# Designing a minibinder for a PH domain-containing protein

The target is a PH domain-containing protein from Inquilinus limosus MP06.

Target sequence: MPDFKHTPEQARAAWVAALRSDAYQQSQGALRDVNYHTEKSSFCCLGVACDVFLKLEGRGEWDCDDYFVVGDYDSSTALPDPVAEWLGLSSSLGRLTEEIDYNSIRVARDLTDLNDSAKYSFGDIADLIEGGKVALSHIPARNQ

Starting binder sequence: GKYYYAELESSDSNNPAYRIWVQVYEYDDDEDEEVEIAPFSIEAYRGEEVEIRVEVEGNEIRFTINDDWEVIVEINQ

Computed backbone of the complex, before any changes:
């Protein structure tokens, strides 16, 4: 894996700050979506992480189909592996340390469920990340 | 009347983990109208099978993923 300029702790802090900053318009489904009527970009919470990675590491790029590309990895709906590694996450979808019940009959297992289905705001997601509720790759899930 | 269907879509990604997007639609045959309801996604991994069971009962469509995770979509009641 390539060397990173930032530690996973620094990367997650930057992601949290970006989610709280009003710099990114929230959308669902894809990492990034361009509204063809307004020409504005919107992002799911994982898409924000990709854009923060681009800005802080100076690596990766958004392609013409709104895939985020890092080396030989690309995705339009999940973190490319290098971005997940940069954040220190155990999952490219932001698996949670514990499932979250959100409407009596549905359960969220990862950040994409929260962003896309449970209607969690970026602020709510930032609180979960900062609170250690997203599973990390080199620490047991319950050790955060 | 009304009927319901689901579309499954995945992106062509060069990544170990990917998403299967499930889009559920309601079609009103009398009004000739289609409405997107309650989409969700499934975490999937290259080289691993995903089993999706779909059951319709009363006012619910129940998706069971890998005999583990359930997603319930309420339909027009």
């Amino acid at each position: 894996m390539p060397d990173f300029k930032h530690t996973p702790e620094q990367a997650r802090a930057a992601w949290v700050a970006a989610l709280r900053s009003d710099a990114y318009q929230q959308s669902q489904g894809a990492l990034r979506d361009v509204n063809y009527h307004t020409e504005k970009s919107s992002f799911c919470c994982l898409g924000v992480a990709c854009d923060v990675f681009l800005k802080l590491e100076g690596r990766g790029e958004w392609d013409c189909d709104d895939y985020f590309v890092v080396g030989d990895y690309d995705s339009s709906t999940a973190l490319p592996d290098p971005v997940a590694e940069w954040l220190g996450l155990s999952s490219s979808l932001g698996r949670l340390t514990e499932e979250i019940d959100y409407n009596s009959i549905r359960v969220a297992r990862d950040l994409t469920d929260l962003n896309d289905s449970a209607k969690y705001s970026f602020g709510d997601i930032a609180d979960l990340i900062e609170g250690g509720k997203v599973a990390l790759s080199h620490i047991p899930a319950r050790n955060q | 009347g009304k009927y319901y269907y689901a579309e499954l879509e995945s992106s062509d990604s060069n990544n170990p983990a990917y998403r299967i997007w499930v889009q559920v639609y309601e079609y009103d045959d009398d009004e000739d109208e289609e409405v997107e309801i309650a989409p969700f996604s499934i975490e999937a991994y290259r080289g691993e099978e995903v089993e999706i069971r779909v059951e319709v009962e009363g006012n619910e469509i129940r998706f069971t993923i890998n005999d583990d995770w359930e997603v319930i979509v309420e339909i027009n009641q």

All structures and outcomes here are computed predictions, and none has been confirmed by experiment.

## 1. p.Pro39Leu

What does leucine do in place of this binder loop proline?

Result: Predicted affinity falls. Pro39 only grazes the target's Arg106 and Ser117, yet the variant has no reliable docking position. The proline may matter more for shaping the loop than for its contacts. The starting design remains the running best.

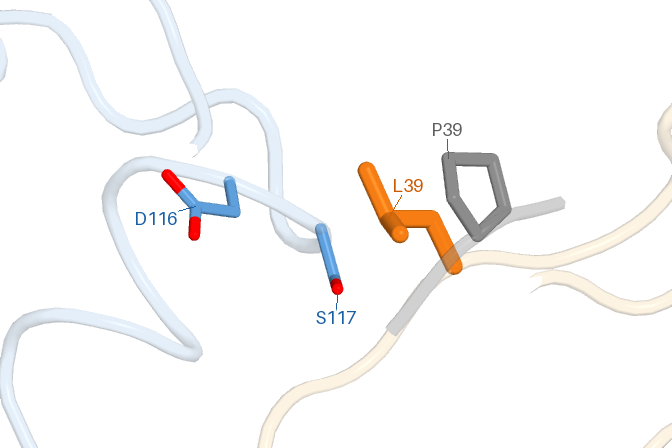
The p.Pro39Leu change near target Asp116 and Ser117, with the old side chain gray, the new one orange and target residues blue. Each close-up shows one of several predicted models, with close polar atoms joined by dashes; some don't hold up in repeat predictions, and the text doesn't count them.

## 2. p.Asp12Asn/p.Arg19Asn

How does the binder respond to asparagine at a loop site and in strand 2?

Result: Predicted affinity falls, and the placement becomes uncertain. Asp12 hydrogen-bonds through its backbone to target Tyr67. Arg19 forms a salt bridge with target Asp116, hydrogen-bonds to the Gly29 and Thr77 backbones, and packs against Leu93 and Thr112. Short, neutral asparagine probably cannot replace that arginine, though either change could be responsible.

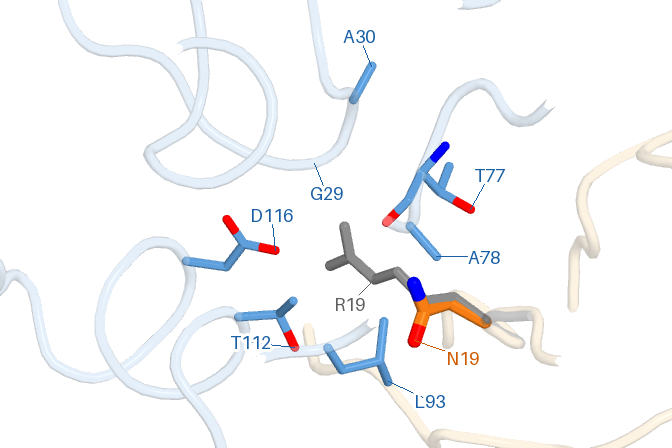
The p.Arg19Asn change, laid onto the earlier pose, among target Gly29, Thr77 and Asp116.

## 3. p.Arg19Tyr/p.Phe40Leu

What if strand 2 gains an aromatic ring while strand 4 gives one up?

Result: The pair lowers predicted affinity and leaves no dependable pose. Tyrosine offers bulk but no positive charge for target Asp116. Binder Phe40 only brushes target Arg106 and Ser117, so losing Arg19 is the more obvious suspect, though its effect is not isolated.

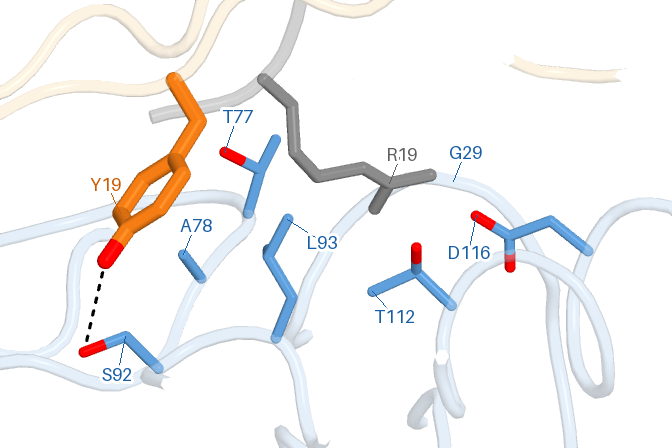
The p.Arg19Tyr change beside target Thr77, Leu93 and Asp116.

## 4. p.Ala38Asn/p.Glu43Asp

What follows from a polar loop residue and a shorter acid in strand 4?

Result: Predicted affinity drops, with the docking unresolved. Binder Ala38 makes scant contact with target Arg106. Glu43 hydrogen-bonds to target Ser91 and packs on Leu93, despite the like charge of nearby Asp110. Aspartate keeps that charge but may lack the reach, and Asn38 could also contribute.

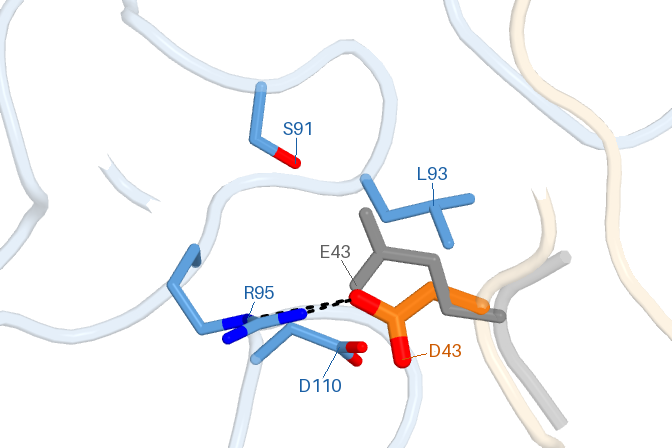
The p.Glu43Asp change near target Ser91, Leu93 and Asp110.

## 5. p.Phe40Glu

How does an acid fare in place of the phenylalanine in strand 4?

Result: Predicted affinity falls, and the model cannot place the binder with confidence. The faint contacts of Phe40 with target Arg106 and Ser117 do not explain this. Its ring may support the binder's own fold.

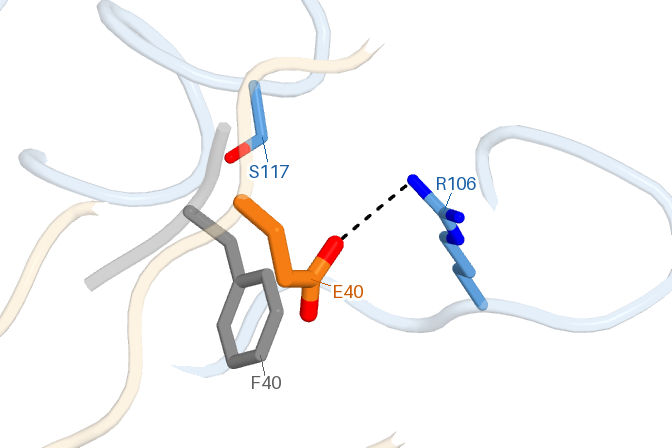
The p.Phe40Glu change near target Arg106 and Ser117.

## 6. p.Asn15Asp/p.Ala38Ser

What do two chemically modest loop changes add up to?

Result: They reduce predicted affinity, and no clear pose emerges. Binder Asn15 hydrogen-bonds to the backbones of target Leu79 and Asp81 and packs on Pro80. Aspartate lacks the amide's hydrogen-bond donor and brings negative charge toward Asp81, a plausible cost. The share due to Ser38, near target Arg106, is unknown.

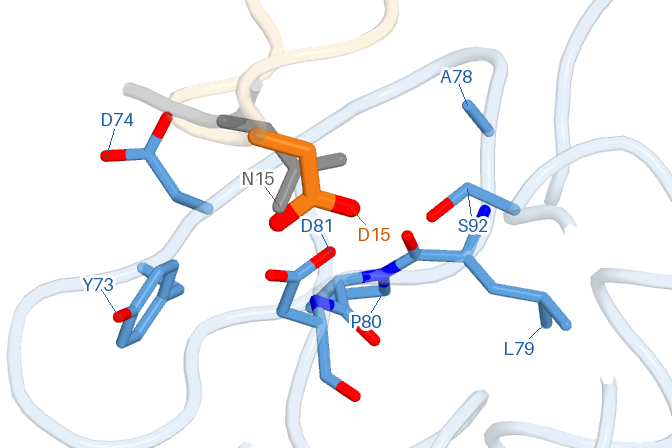
The p.Asn15Asp change, laid onto the earlier pose, beside target Leu79, Pro80 and Asp81.

## 7. p.Asn15Arg/p.Pro16Arg

What happens with adjacent arginines in this binder loop?

Result: Predicted affinity falls, with no trustworthy placement. Positive charge might seem suited to the target's Asp72, Asp74 and Asp81. However, the variant gives up both the compact amide of Asn15 and the ring of Pro16, which packs on target Tyr73 and Asp81. Fit may count for more than charge here.

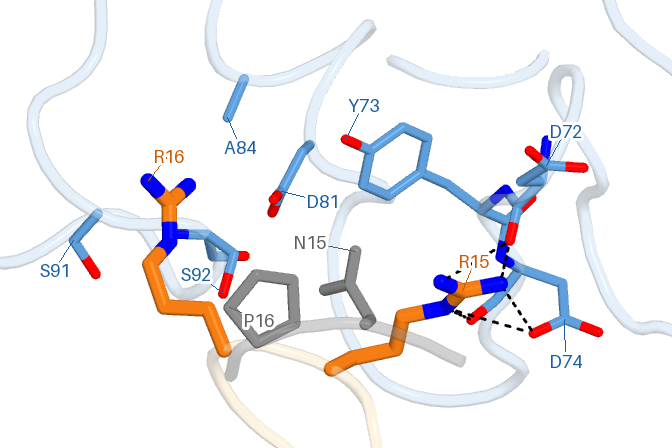
The p.Asn15Arg/p.Pro16Arg changes near target Tyr73, Asp74 and Asp81.

## 8. p.Asn15His/p.Glu74Trp

What comes of adding rings to the loop and to strand 7?

Result: Down goes predicted affinity, and the pose is uncertain. Histidine may not reproduce the hydrogen bonds of Asn15 to the target backbone, while tryptophan adds bulk where binder Glu74 merely skims target Ile105. The effects cannot be separated, and the starting design stays the running best.

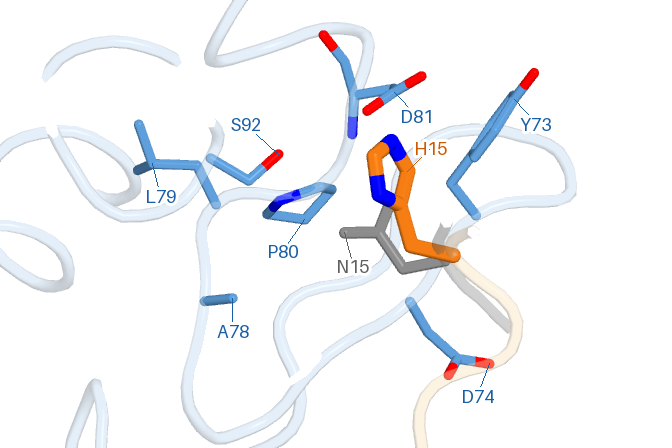
The p.Asn15His change, laid onto the earlier pose, near target Leu79, Pro80 and Asp81.

## 9. p.Ala38Pro

What does a proline do directly before the binder's Pro39?

Result: Predicted affinity rises sharply. Where alanine only grazes target Arg106, Pro38 hydrogen-bonds to it through its backbone. Binder Ser41 gains a backbone hydrogen bond to target Asp113, and Glu43 adds packing on Ser91 and a bond to the Ser92 backbone. The salt bridge from binder Asp68 to target Arg109 is lost.

Proline restricts backbone rotation, so it probably holds the loop and the following strand in a shape that suits the target. This variant becomes the running best.

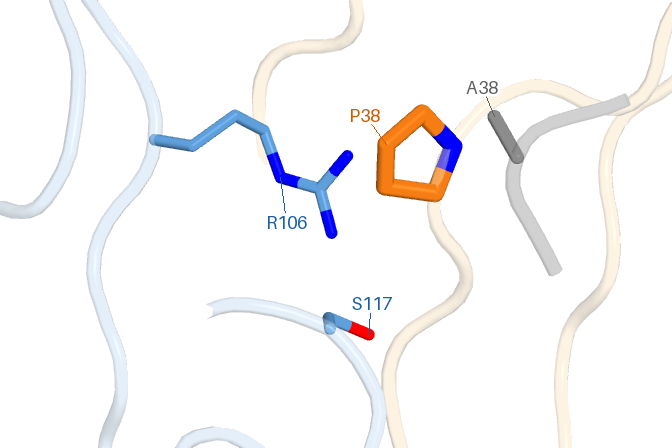
The p.Ala38Pro change beside target Arg106 and Ser117.

## 10. p.Glu43Thr/p.Val71Tyr

What is the effect of a smaller residue in strand 4 and a larger one in strand 7?

Result: Predicted affinity falls steeply, and the docking becomes unreliable. Like aspartate, threonine may be too short to make the contacts of Glu43 with target Ser91, Ser92 and Leu93. Tyrosine could also crowd target Arg106, on which binder Val71 packs. Neither change is kept.

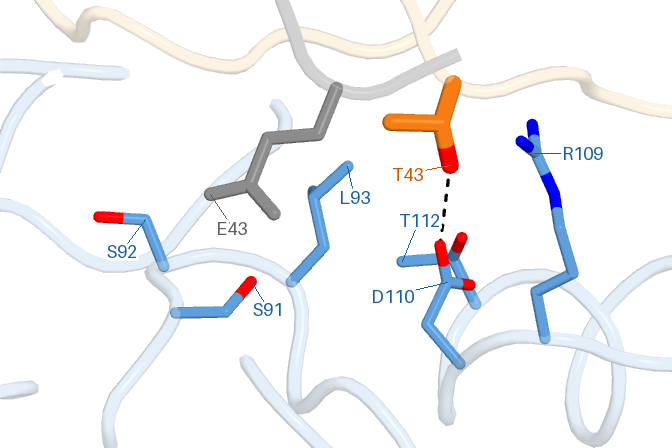
The p.Glu43Thr change near target Ser91, Ser92 and Leu93.

## 11. p.Asn14Lys

How does lysine compare with asparagine at this loop position?

Result: Predicted affinity falls. Binder Asn14 hydrogen-bonds to the backbone of target Asp72 and pairs backbone to backbone with Asp74. Lys14 loses these bonds, though it keeps another backbone bond to Asp74 and packs against it. Binder Asn15 gains a bond to target Asp81, but Ser13 no longer packs on Ser75. No salt bridge appears, so the added charge seems to buy little. Asn14 stays.

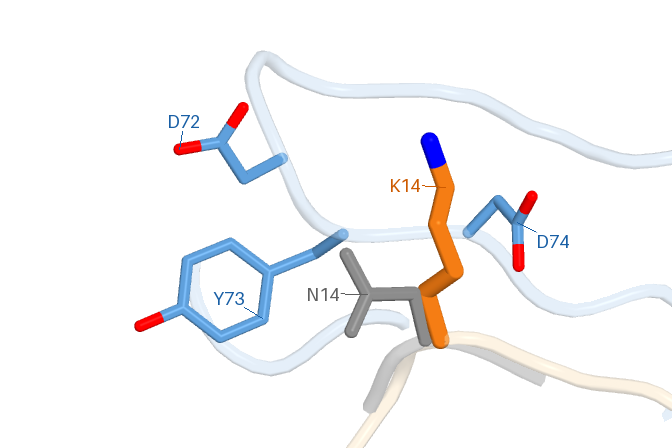
The p.Asn14Lys change beside target Asp72, Tyr73 and Asp74.

## 12. p.Asn14Lys/p.Gln23Pro

What if that lysine comes with a proline in strand 2?

Result: There is a large fall in predicted affinity, and no settled pose. Binder Gln23 has no steady contact with the target. Since lysine alone costs less, the extra loss plausibly comes from proline disrupting the strand's backbone hydrogen bonds.

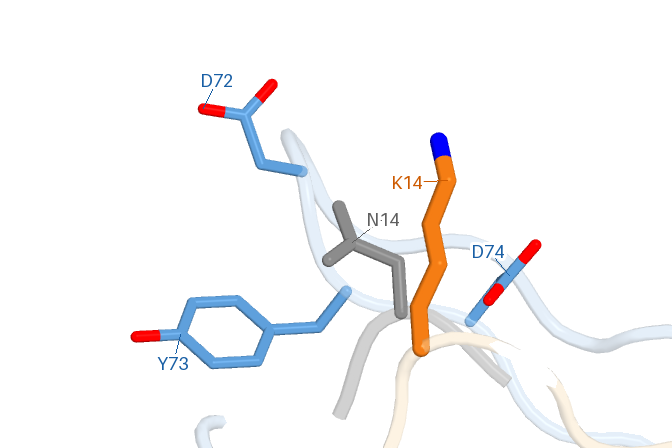
The p.Asn14Lys change in this variant, near target Asp72 and Asp74.

## 13. p.Asn14Lys/p.Ile37Glu

And if the lysine's partner is a glutamate just before the binder's Pro38?

Result: Predicted affinity plunges, with the placement in doubt. Ile37 hardly meets target Arg106, so its contacts do not explain a loss beyond that of lysine alone. Its hydrophobic side chain may help anchor the loop. The p.Ala38Pro design remains the running best.

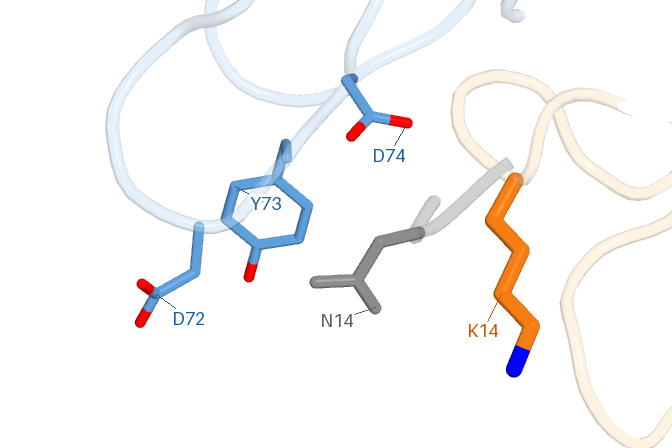
The p.Asn14Lys change, laid onto the earlier pose, near target Asp72 and Asp74.

## 14. p.Trp69Glu/p.Ile72Tyr

What happens when strand 7 takes both a glutamate and a tyrosine?

Result: Predicted affinity rises. Binder Trp69 simply packs on target Arg109, whereas Glu69 keeps that packing and forms salt bridges with Arg95 and Arg109. Tyr72 rests on target Ile105, as isoleucine does, and adds a backbone hydrogen bond to Arg106.

Elsewhere, binder Ser11 bonds to target Thr77, Ser41 to Arg109, and Glu60 packs on Ile105, while Val71 leaves Arg106. Charge pairing is an attractive explanation, but neither change is tested alone. Both enter the running best.

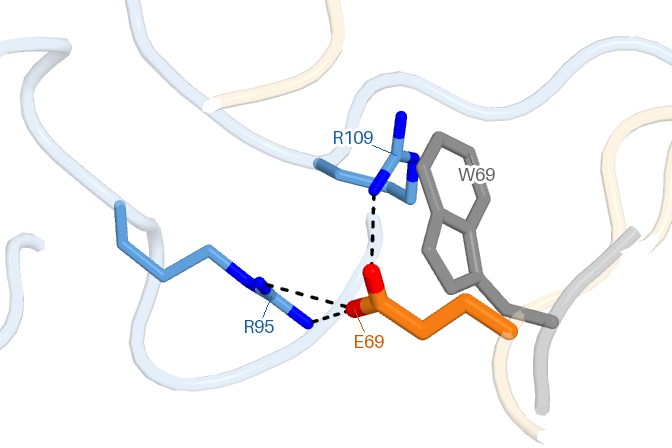
The p.Trp69Glu change beside target Arg95 and Arg109.

## 15. p.Asn14Lys/p.Tyr72Ile

How does the loop lysine fare when position 72 returns to isoleucine?

Result: Predicted affinity is essentially unchanged. Lys14 again loses the bond to target Asp72, but here keeps its backbone pairing with Asp74. Binder Ser13 and Asn15 gain bonds to Asp74, and Asn15 to Asp81, perhaps compensating, while Ser13 leaves Ser75. Ile72 still packs on target Ile105 but lacks the bond to Arg106. The changes might offset each other, and the running best stays as it is.

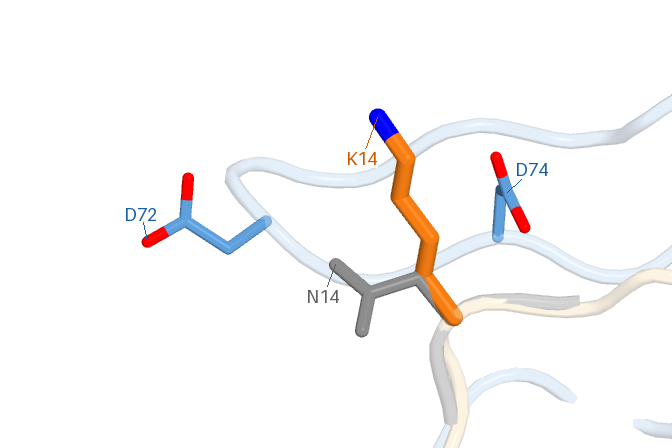
The p.Asn14Lys change next to target Asp72 and Asp74.

## 16. p.Trp21Met/p.Tyr72Ile

What if the return to isoleucine comes with methionine in strand 2?

Result: The pair raises predicted affinity. Binder Trp21 packs on target Gly29, whereas Met21 makes no steady contact. Ile72 keeps the packing on target Ile105 without the bond to Arg106, and binder Arg19 loses its bond to the Thr77 backbone. These losses do not explain the gain, and neither change can be credited alone. Both are carried forward.

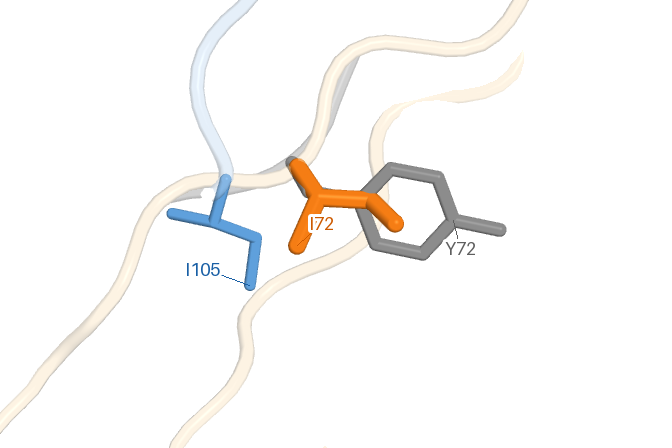
The p.Tyr72Ile change against target Ile105.

## What the target wants from a binder

The best design overall is variant 16, which differs from the start by p.Trp21Met/p.Ala38Pro/p.Trp69Glu. Its predicted affinity is far higher, and its interface is modelled with confidence.

Final binder sequence: GKYYYAELESSDSNNPAYRIMVQVYEYDDDEDEEVEIPPFSIEAYRGEEVEIRVEVEGNEIRFTINDDEEVIVEINQ

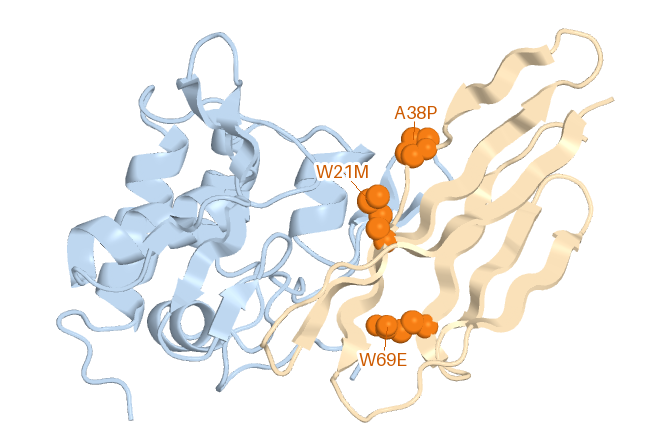
The final complex, with the target pale blue, the binder pale orange and side chains that differ from the start as orange spheres.

The predictions favor prolines at binder positions 38 and 39, whose backbones hydrogen-bond to target Arg106, with Ser41 bonding to Arg109, Thr112 and Asp113. Pro38 is the only gain traced to a single change.

They also favor compact Asn14, Asn15 and Pro16 along the target's stretch from Tyr73 to Asp81. Long charged side chains appear suited to three other sites: Arg19 for target Asp116, Glu43 for the loop from Ser91 to Leu93, and Glu69 for Arg95 and Arg109. Position 72 supplies hydrophobic packing on target Ile105, for which isoleucine suffices, and position 21 needs no large ring. Much of this evidence comes from paired changes.

The predictions discourage adding positive charge at positions 14 to 16 merely because target acids lie nearby, shortening Arg19 or Glu43, and putting proline into strand 2. They also warn against acids in place of Ile37 or Phe40, which make little contact with the target but may support the binder's shape.